Side-chain substitutions in a nanobody designed against a Burkholderiales stress responsive protein

The starting design is a 115-residue nanobody (VHH) modelled with all three CDRs against a largely helical face of its target, a stress responsive protein from Burkholderiales.

Starting design: QLQLVESGGGLVQAGGSMRLSCAASRNVDFYEVGWHRQAPGKQRELVAKIIVDIIFYADSVKGRFTISRDNTKNTVYLQMNSLKVEDTAVYYCAARKNPLTPDYWGQGTQVTVSS

Target: MLRHIVMWTLKRPEDAPKVKALLDSCKGLVPGMYEFDVGIKTEGLEANCDVVLVSTFETKDALAAYIPHPHHQGVVAQIREMAATRHVVDFNV

Folding the sequences together gives this model.
Amino acid sequence: MLRHIVMWTLKRPEDAPKVKALLDSCKGLVPGMYEFDVGIKTEGLEANCDVVLVSTFETKDALAAYIPHPHHQGVVAQIREMAATRHVVDFNV
Amino acid sequence: QLQLVESGGGLVQAGGSMRLSCAASRNVDFYEVGWHRQAPGKQRELVAKIIVDIIFYADSVKGRFTISRDNTKNTVYLQMNSLKVEDTAVYYCAARKNPLTPDYWGQGTQVTVSS
């Protein structure tokens, strides 16, 4: 299985619920999507990012089908307008 | 509980226009909100949906129907232009938090397109 984790800082931290709603709309978008959890930083805990995606795909091919999907591309375009930074790691589990 | 109330349905001649409204009982700014329809003897089908600024239309209505929202009124609209007899159906508003959660449904509003 492949774990796909992305963290964003936002230009406006108050946009976090909007980013979460957009990402949540991608749940079940392609076959082989196992976990797809979106978190917003908890107030009062130390954080250097605002939003995290924690996802698991069965294979590299499942992730490769997700990336170019038209719905996902629309979500990416909107998040890019709101994001200041983006960090990603993919690893085998 | 989220309640959805559709309005704006009725009788219209083919080629005409009609605007449906879906009023939500509370804020749905980050819900996926959609219009579905069910013609007599057919399965309910998705017509249009909106999540934030991402919009989807069924092929049968592209270029004729427009979905929009007014978040200050908790209302989602379906503007239907160039109506055809085959658009005759009960139109339902539905909302969900994400694809893995159950939908909330309105009661439906009848749209009848006469030739």
């Amino acid at each position: 299985m492949l774990r796909h984790i992305v963290m964003w800082t936002l230009k406006r931290p108050e946009d976090a619920p909007k980013v979460k709603a957009l990402l949540d709309s991608c749940k079940g978008l392609v076959p082989g999507m196992y976990e797809f959890d979106v978190g917003i930083k908890t107030e009062g805990l130390e954080a250097n990012c605002d939003v995290v995606l924690v996802s698991t795909f069965e294979t590299k091919d499942a992730l490769a089908a997700y990336i170019p999907h038209p719905h996902h591309q629309g979500v990416v375009a909107q998040i890019r307008e709101m994001a200041a930074t983006r960090h990603v790691v993919d690893f085998n589990v | 509980q989220l309640q959805l109330v559709e309005s704006g349905g009725g009788l219209v001649q083919a080629g005409g226009s009609m605007r449906l409204s879906c009023a939500a009982s509370r804020n749905v700014d980050f819900y996926e909100v959609g219009w579905h329809r069910q013609a007599p003897g057919k399965q309910r089908e998705l017509v249009a949906k909106i999540i934030v600024d991402i919009i989807f239309y069924a092929d049968s209505v592209k270029g004729r129907f427009t979905i929009s929202r007014d978040n200050t009124k908790n209302t989602v609209y379906l503007q239907m232009n160039s109506l055809k007899v085959e658009d005759t159906a009960v139109y339902y508003c539905a909302a969900r938090k994400n694809p893995l959660t159950p939908d909330y449904w309105g009661q439906g509003t009848q749209v009848t397109v006469s030739s």

In CDR1, F30 rests on target P17, K18 and A21. In CDR2, I51 meets target A21 and S25, V52 meets target K18 and L22, and I54 lies against target L22, H71, G74 and V75. In CDR3, N98, P99 and L100 gather around target K27. Numbering is sequential along each chain and follows no antibody scheme.

All structures and effects on binding are computed from modelled interfaces, not measured. Each mutant carries substitutions in the nanobody and is compared with the template, the best design so far.

If F30→Y is made, predicted binding is comparable, and the template is unchanged. Both rings cover target P17, K18 and A21, so the hydroxyl appears to add little.

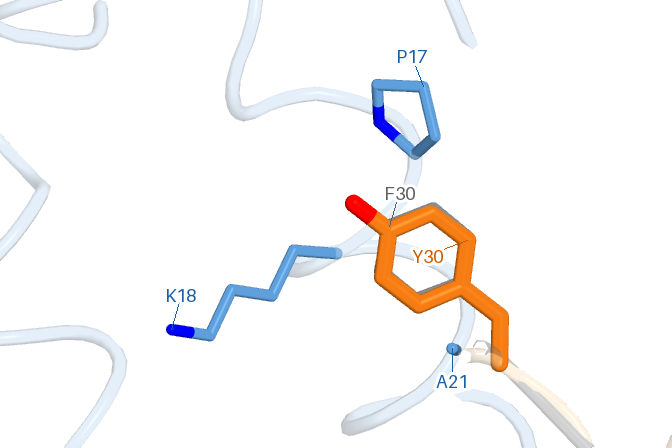
F30→Y beside target P17, K18 and A21, with the old side chain gray, the new one orange and target residues blue. These views use one predicted model apiece and draw its polar contacts as dashes; a bond that most other predictions lack is treated as absent in the text.

Swapped into the template, F30→W severely impairs predicted binding. The mutant cannot be placed reliably on the target, perhaps because the indole is too bulky for the patch that phenylalanine covers.

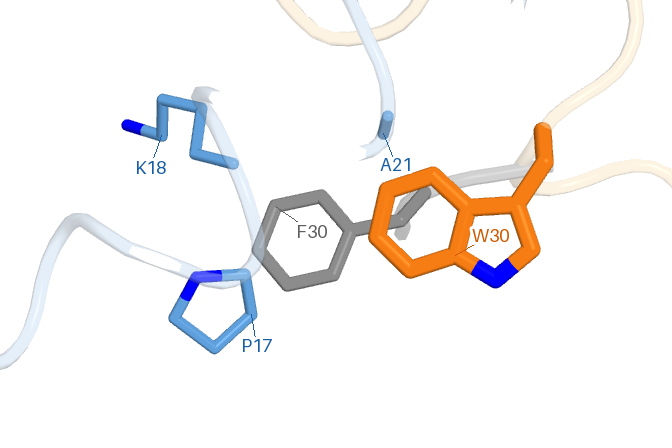
F30→W with target P17, K18 and A21.

The F30→V, D53→M, P99→M mutant is set against the template, and its computed binding is far inferior. In the template, F30 covers its helical patch, D53 grazes target K18 and Q78, and P99 meets target S25 and K27. The mutant has no dependable pose. Losing the aromatic ring or proline's rigidity could contribute.

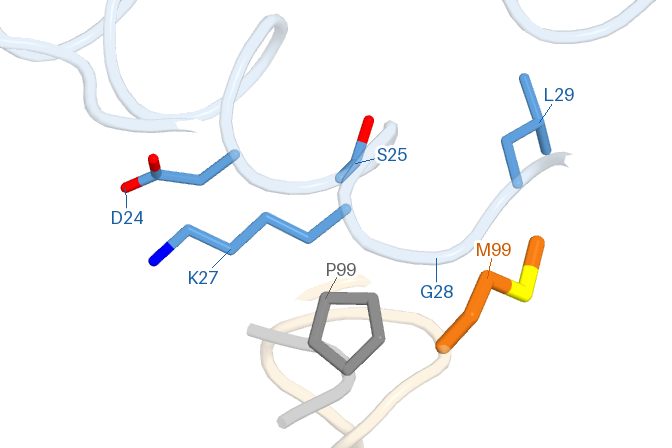
P99→M with target D24, S25, K27, G28 and L29.

The V52→A, I54→D, P99→E mutant is expected to be much less able to bind. No clear binding mode emerges. Shrinking V52 and charging I54 plausibly strip nonpolar cover from target L22 and V75, although the proline's loss may also matter.

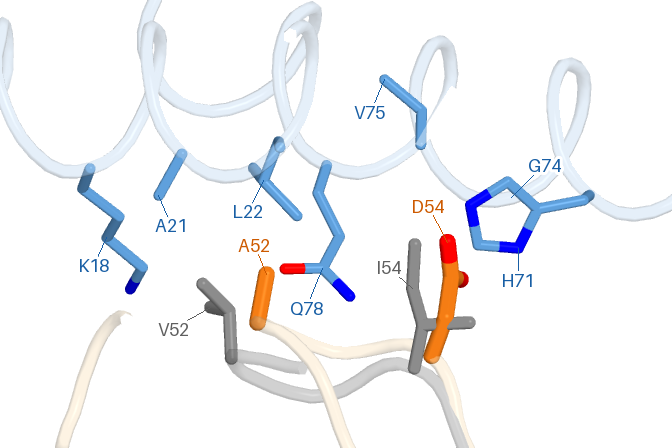
I54→D and V52→A, laid onto the earlier design's pose, near target K18, L22, H71 and V75.

Where I54→L is made, predicted affinity climbs sharply, and this mutant becomes the template. Leucine keeps the contacts with target L22, G74 and V75 and gives up target H71. The two side chains are nonpolar isomers, so shape is the likely explanation: branching farther from the backbone may fit better against the helix at target G74, which has no side chain.

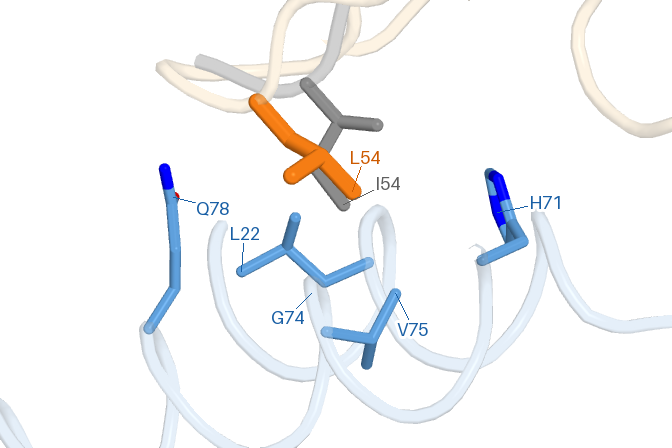
I54→L with target L22, H71, G74, V75 and Q78.

With V52→N, modelled binding drops steeply. Valine lies against target K18 and L22, whereas the mutant finds no settled position. A polar amide probably suits this hydrocarbon surface poorly.

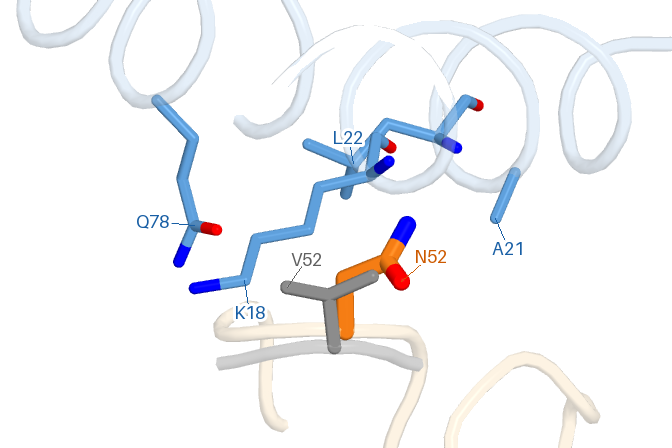
V52→N, laid onto the earlier design's pose, near target K18, A21, L22 and Q78.

If F30→Y is made in the L54 template, binding is expected to be about the same. The ring again sits on target P17, K18 and A21, and F30 stays.

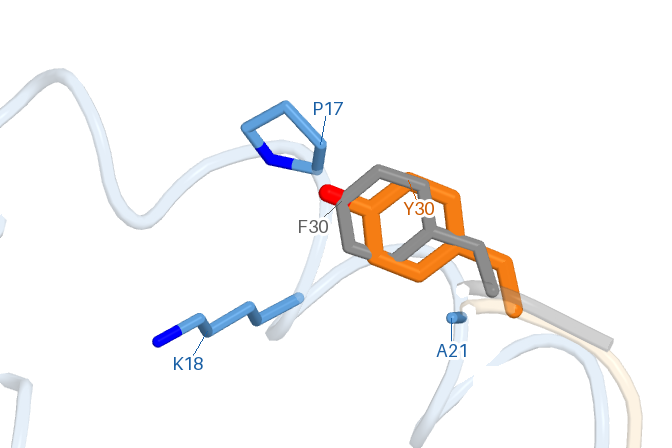
F30→Y with target P17, K18 and A21.

Introduced together, L54→I and N98→Y greatly weaken predicted binding. The template's L54 meets target L22, G74 and V75, and its N98 meets target D24 and K27, but the mutant's placement is uncertain. Restoring isoleucine undoes an earlier gain, yet the starting design has a defined pose with I54, which suggests that tyrosine adds a penalty of its own.

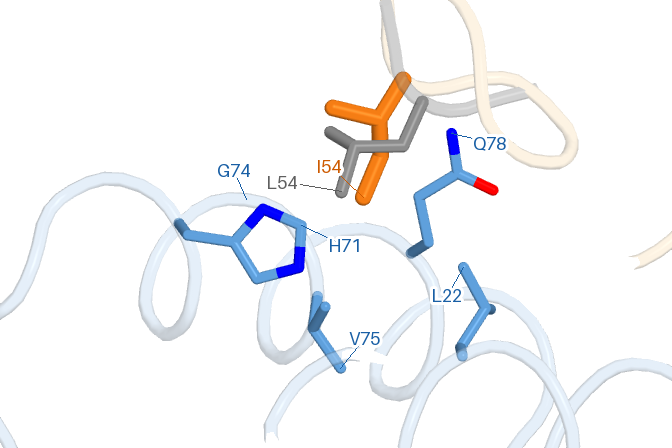
L54→I with target L22, H71, G74, V75 and Q78.

Compared with the L54 template, the F30→W mutant is inferior in computed binding. Tryptophan here occupies the same patch as phenylalanine, target P17, K18 and A21. The contacts do not explain the loss, though the larger ring may fit less comfortably.

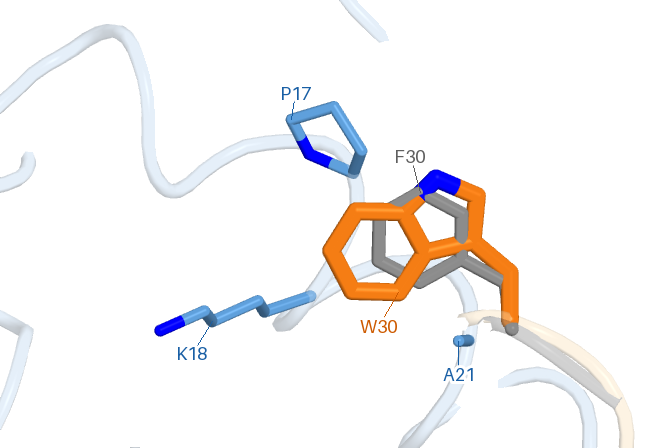
F30→W beside target P17, K18 and A21.

Together, D29→E, F30→Y and D103→A are predicted to leave the nanobody better able to bind, and all three enter the template. E29 brushes target K18, which D29 does not steadily reach, Y30 keeps the ring's contacts, and position 103 has no lasting contact before or after. Elsewhere, K49 gains a hydrogen bond to target H71, F56 reaches target P70, N98 trades target D24 for S25, and P99 leaves target S25. Tyrosine alone is neutral, so the gain probably involves the other substitutions, but neither is isolated.

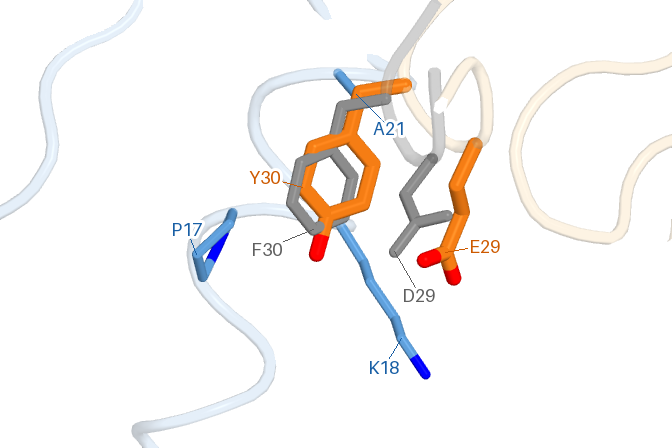
F30→Y and D29→E with target P17, K18 and A21.

Where E32→I and F56→I are made, computed affinity rises, and both are carried forward. E32 only grazes target H71, whereas I32 settles against target S25. I56 retains just a light touch on target P70 and H71, where phenylalanine makes fuller contact. Replacing a carboxylate with nonpolar packing may drive the gain, but the two effects cannot be separated.

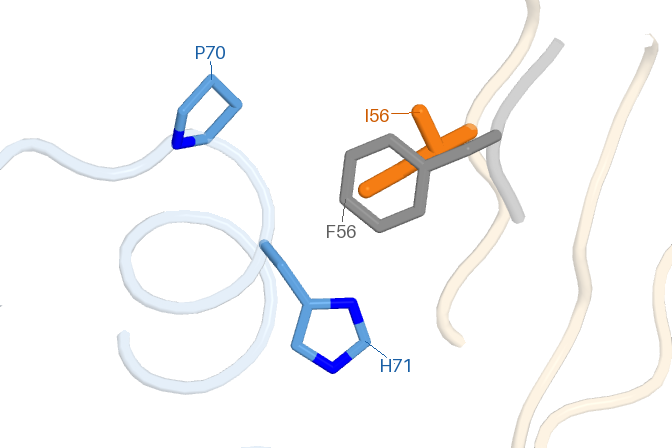
F56→I with target P70 and H71.

With I32→H, L54→Q and P99→Y, modelled binding falls markedly. The template residues lie on target S25, target G74 and V75, and target G28 and L29, respectively. Each replacement forms hydrogen bonds involving backbone atoms: H32 with target S25, Q54 with target H71 and Q78, and Y99 with target K27. However, position 54 leaves target V75, and K49 loses its bond to target H71. The new bonds may not repay these losses and the cost of taking polar groups out of water.

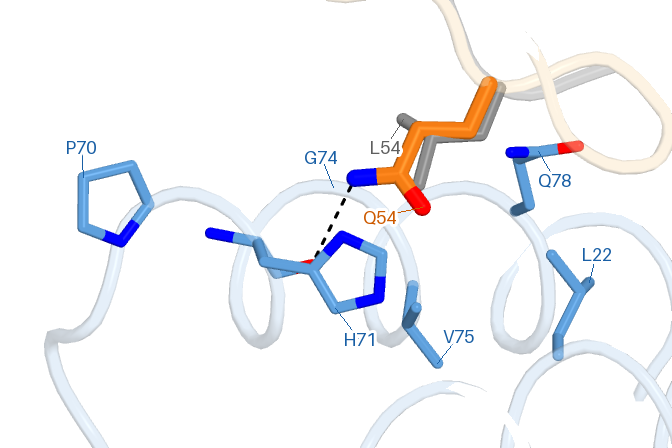
L54→Q with target H71, G74, V75 and Q78.

If V52→N and K97→H are made, predicted binding is much poorer. N52 keeps valine's contacts with target K18 and L22 and adds a hydrogen bond to the target K18 backbone. H97, like lysine, only skims target D24 and S25. Asparagine is the likelier cause, given its earlier effect alone.

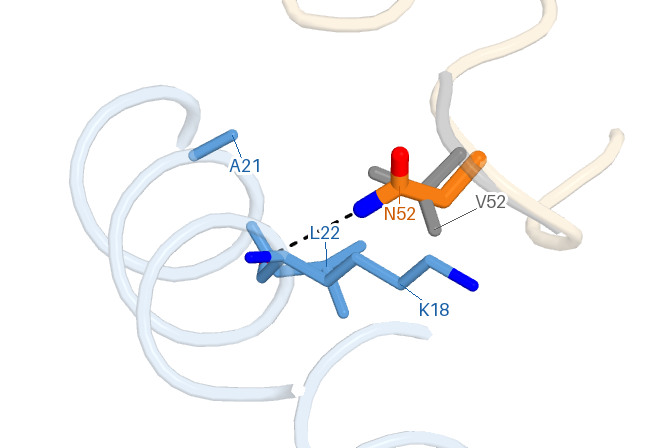
V52→N with target K18, A21 and L22.

Swapped into the template, I32→V and I55→T leave predicted binding essentially unaltered, and neither is kept. The shorter V32 loosens the contact with target S25 and grazes target H71, position 55 has no steady contact either way, and L54 gains target Q78. Close packing at position 32 therefore seems dispensable.

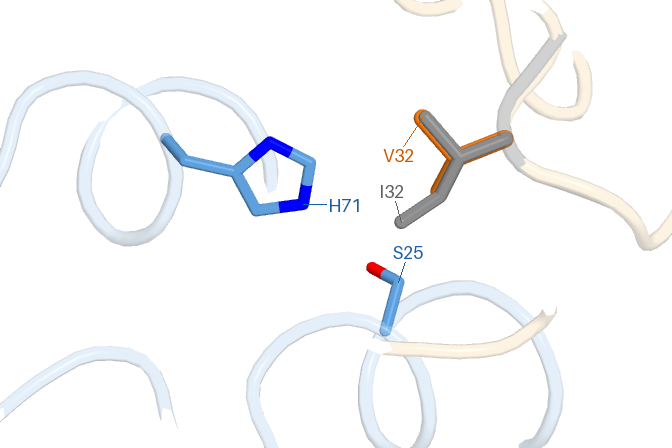
I32→V with target S25 and H71.

Set against the template, the L54→N, I56→R, L100→V mutant shows inferior computed binding. N54 holds target G74 but loses target V75, R56 sits more firmly on target P70, and V100 preserves leucine's contacts with target K27 and G28. I51 also gains target S25. Reduced nonpolar contact at position 54 is a plausible cause, though it is not tested alone.

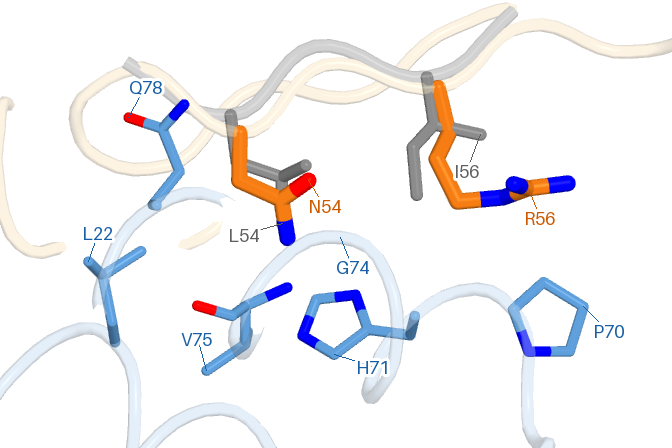
L54→N and I56→R with target P70, H71, G74 and V75.

The K49→F, V52→I, N98→Y mutant is expected to be far less able to bind. F49 touches target H71 but cannot supply lysine's hydrogen bond, I52 adds target A21, and Y98 moves from target S25 to D24. P99 shifts from target G28 and L29 to target S25 and K27, while L100 loses target K27. Both the missing bond and the rearranged CDR3 may contribute.

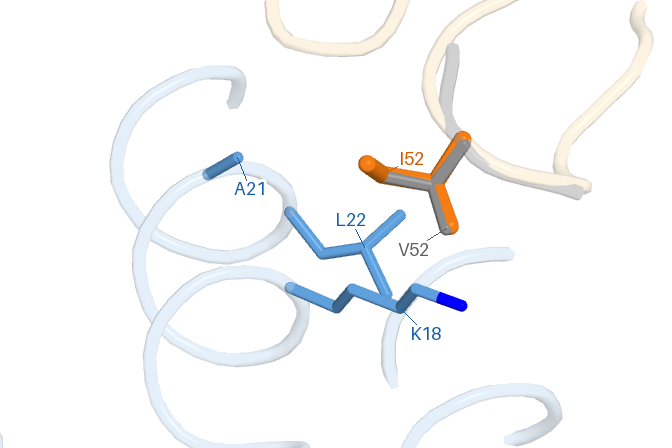
V52→I with target K18, A21 and L22.

Where V52→L and L54→I are made, predicted affinity declines steeply. L52 keeps target K18 and L22, I54 adds target L22 and Q78 to leucine's contacts, and I32 reaches target H71. These wider contacts do not account for the loss, but it agrees with the earlier preference for leucine at position 54.

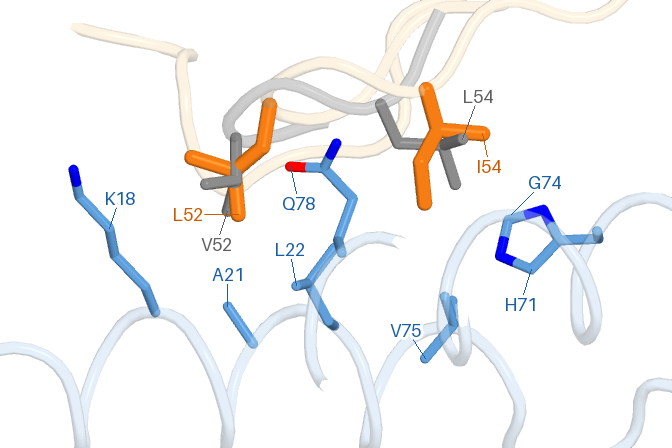
L54→I and V52→L with target K18, L22, G74, V75 and Q78.

With L54→Q and N98→D, modelled binding drops sharply. Q54 gives up target V75, touches target H71 and hydrogen-bonds to target Q78, while D98 forms a salt bridge with target K27. I51 and D53 also gain contacts, but K49 loses its bond to target H71, and P99 leaves target G28 and L29. The added polar pairings apparently fail to compensate.

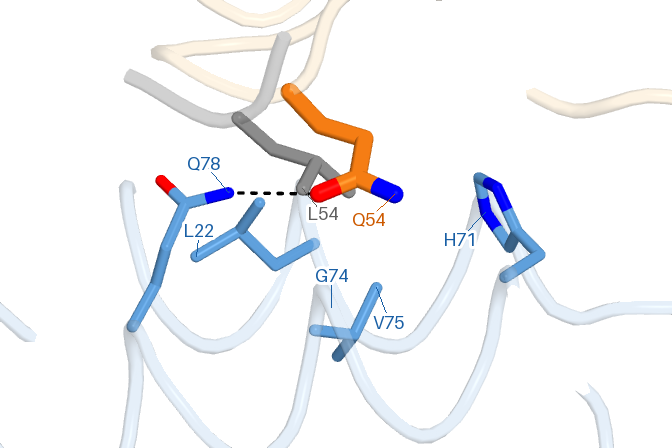
L54→Q beside target L22, H71, G74, V75 and Q78.

The best design overall is the template formed by adding E32→I and F56→I, which also carries D29→E, F30→Y, I54→L and D103→A. Its interface is modelled with confidence, and its predicted binding is far better than that of the starting design.

Final design: QLQLVESGGGLVQAGGSMRLSCAASRNVEYYIVGWHRQAPGKQRELVAKIIVDLIIYADSVKGRFTISRDNTKNTVYLQMNSLKVEDTAVYYCAARKNPLTPAYWGQGTQVTVSS

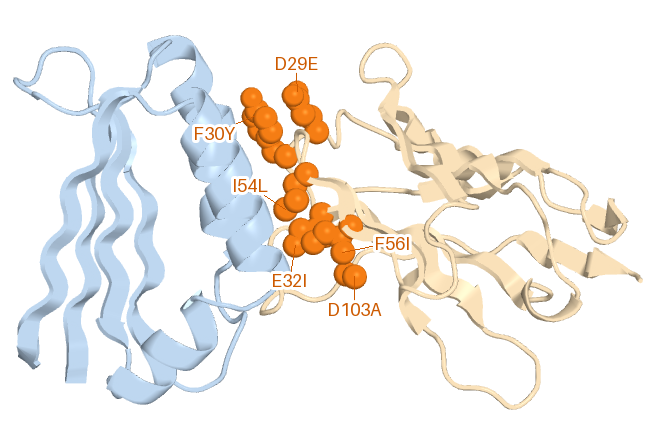
The final complex, with the target pale blue, the nanobody pale orange and side chains that differ from the start as orange spheres.

Against this target, the predictions favor a nonpolar CDR2 of particular shape: leucine at position 54 over target G74 and V75, and valine at 52 on target K18 and L22, with I51 alongside. Position 30 accepts phenylalanine or tyrosine on target P17, K18 and A21. With less certainty, because the evidence comes from combined substitutions, they favor isoleucine or valine at 32 near target S25, a hydrogen bond from K49 to target H71, and N98, P99 and L100 along target S25 and K27 to L29. They disfavor tryptophan at 30, asparagine at 52 and isoleucine at 54, as well as every tested combination that puts a polar residue at 54 or replaces N98 or P99, even when new hydrogen bonds or a salt bridge appear.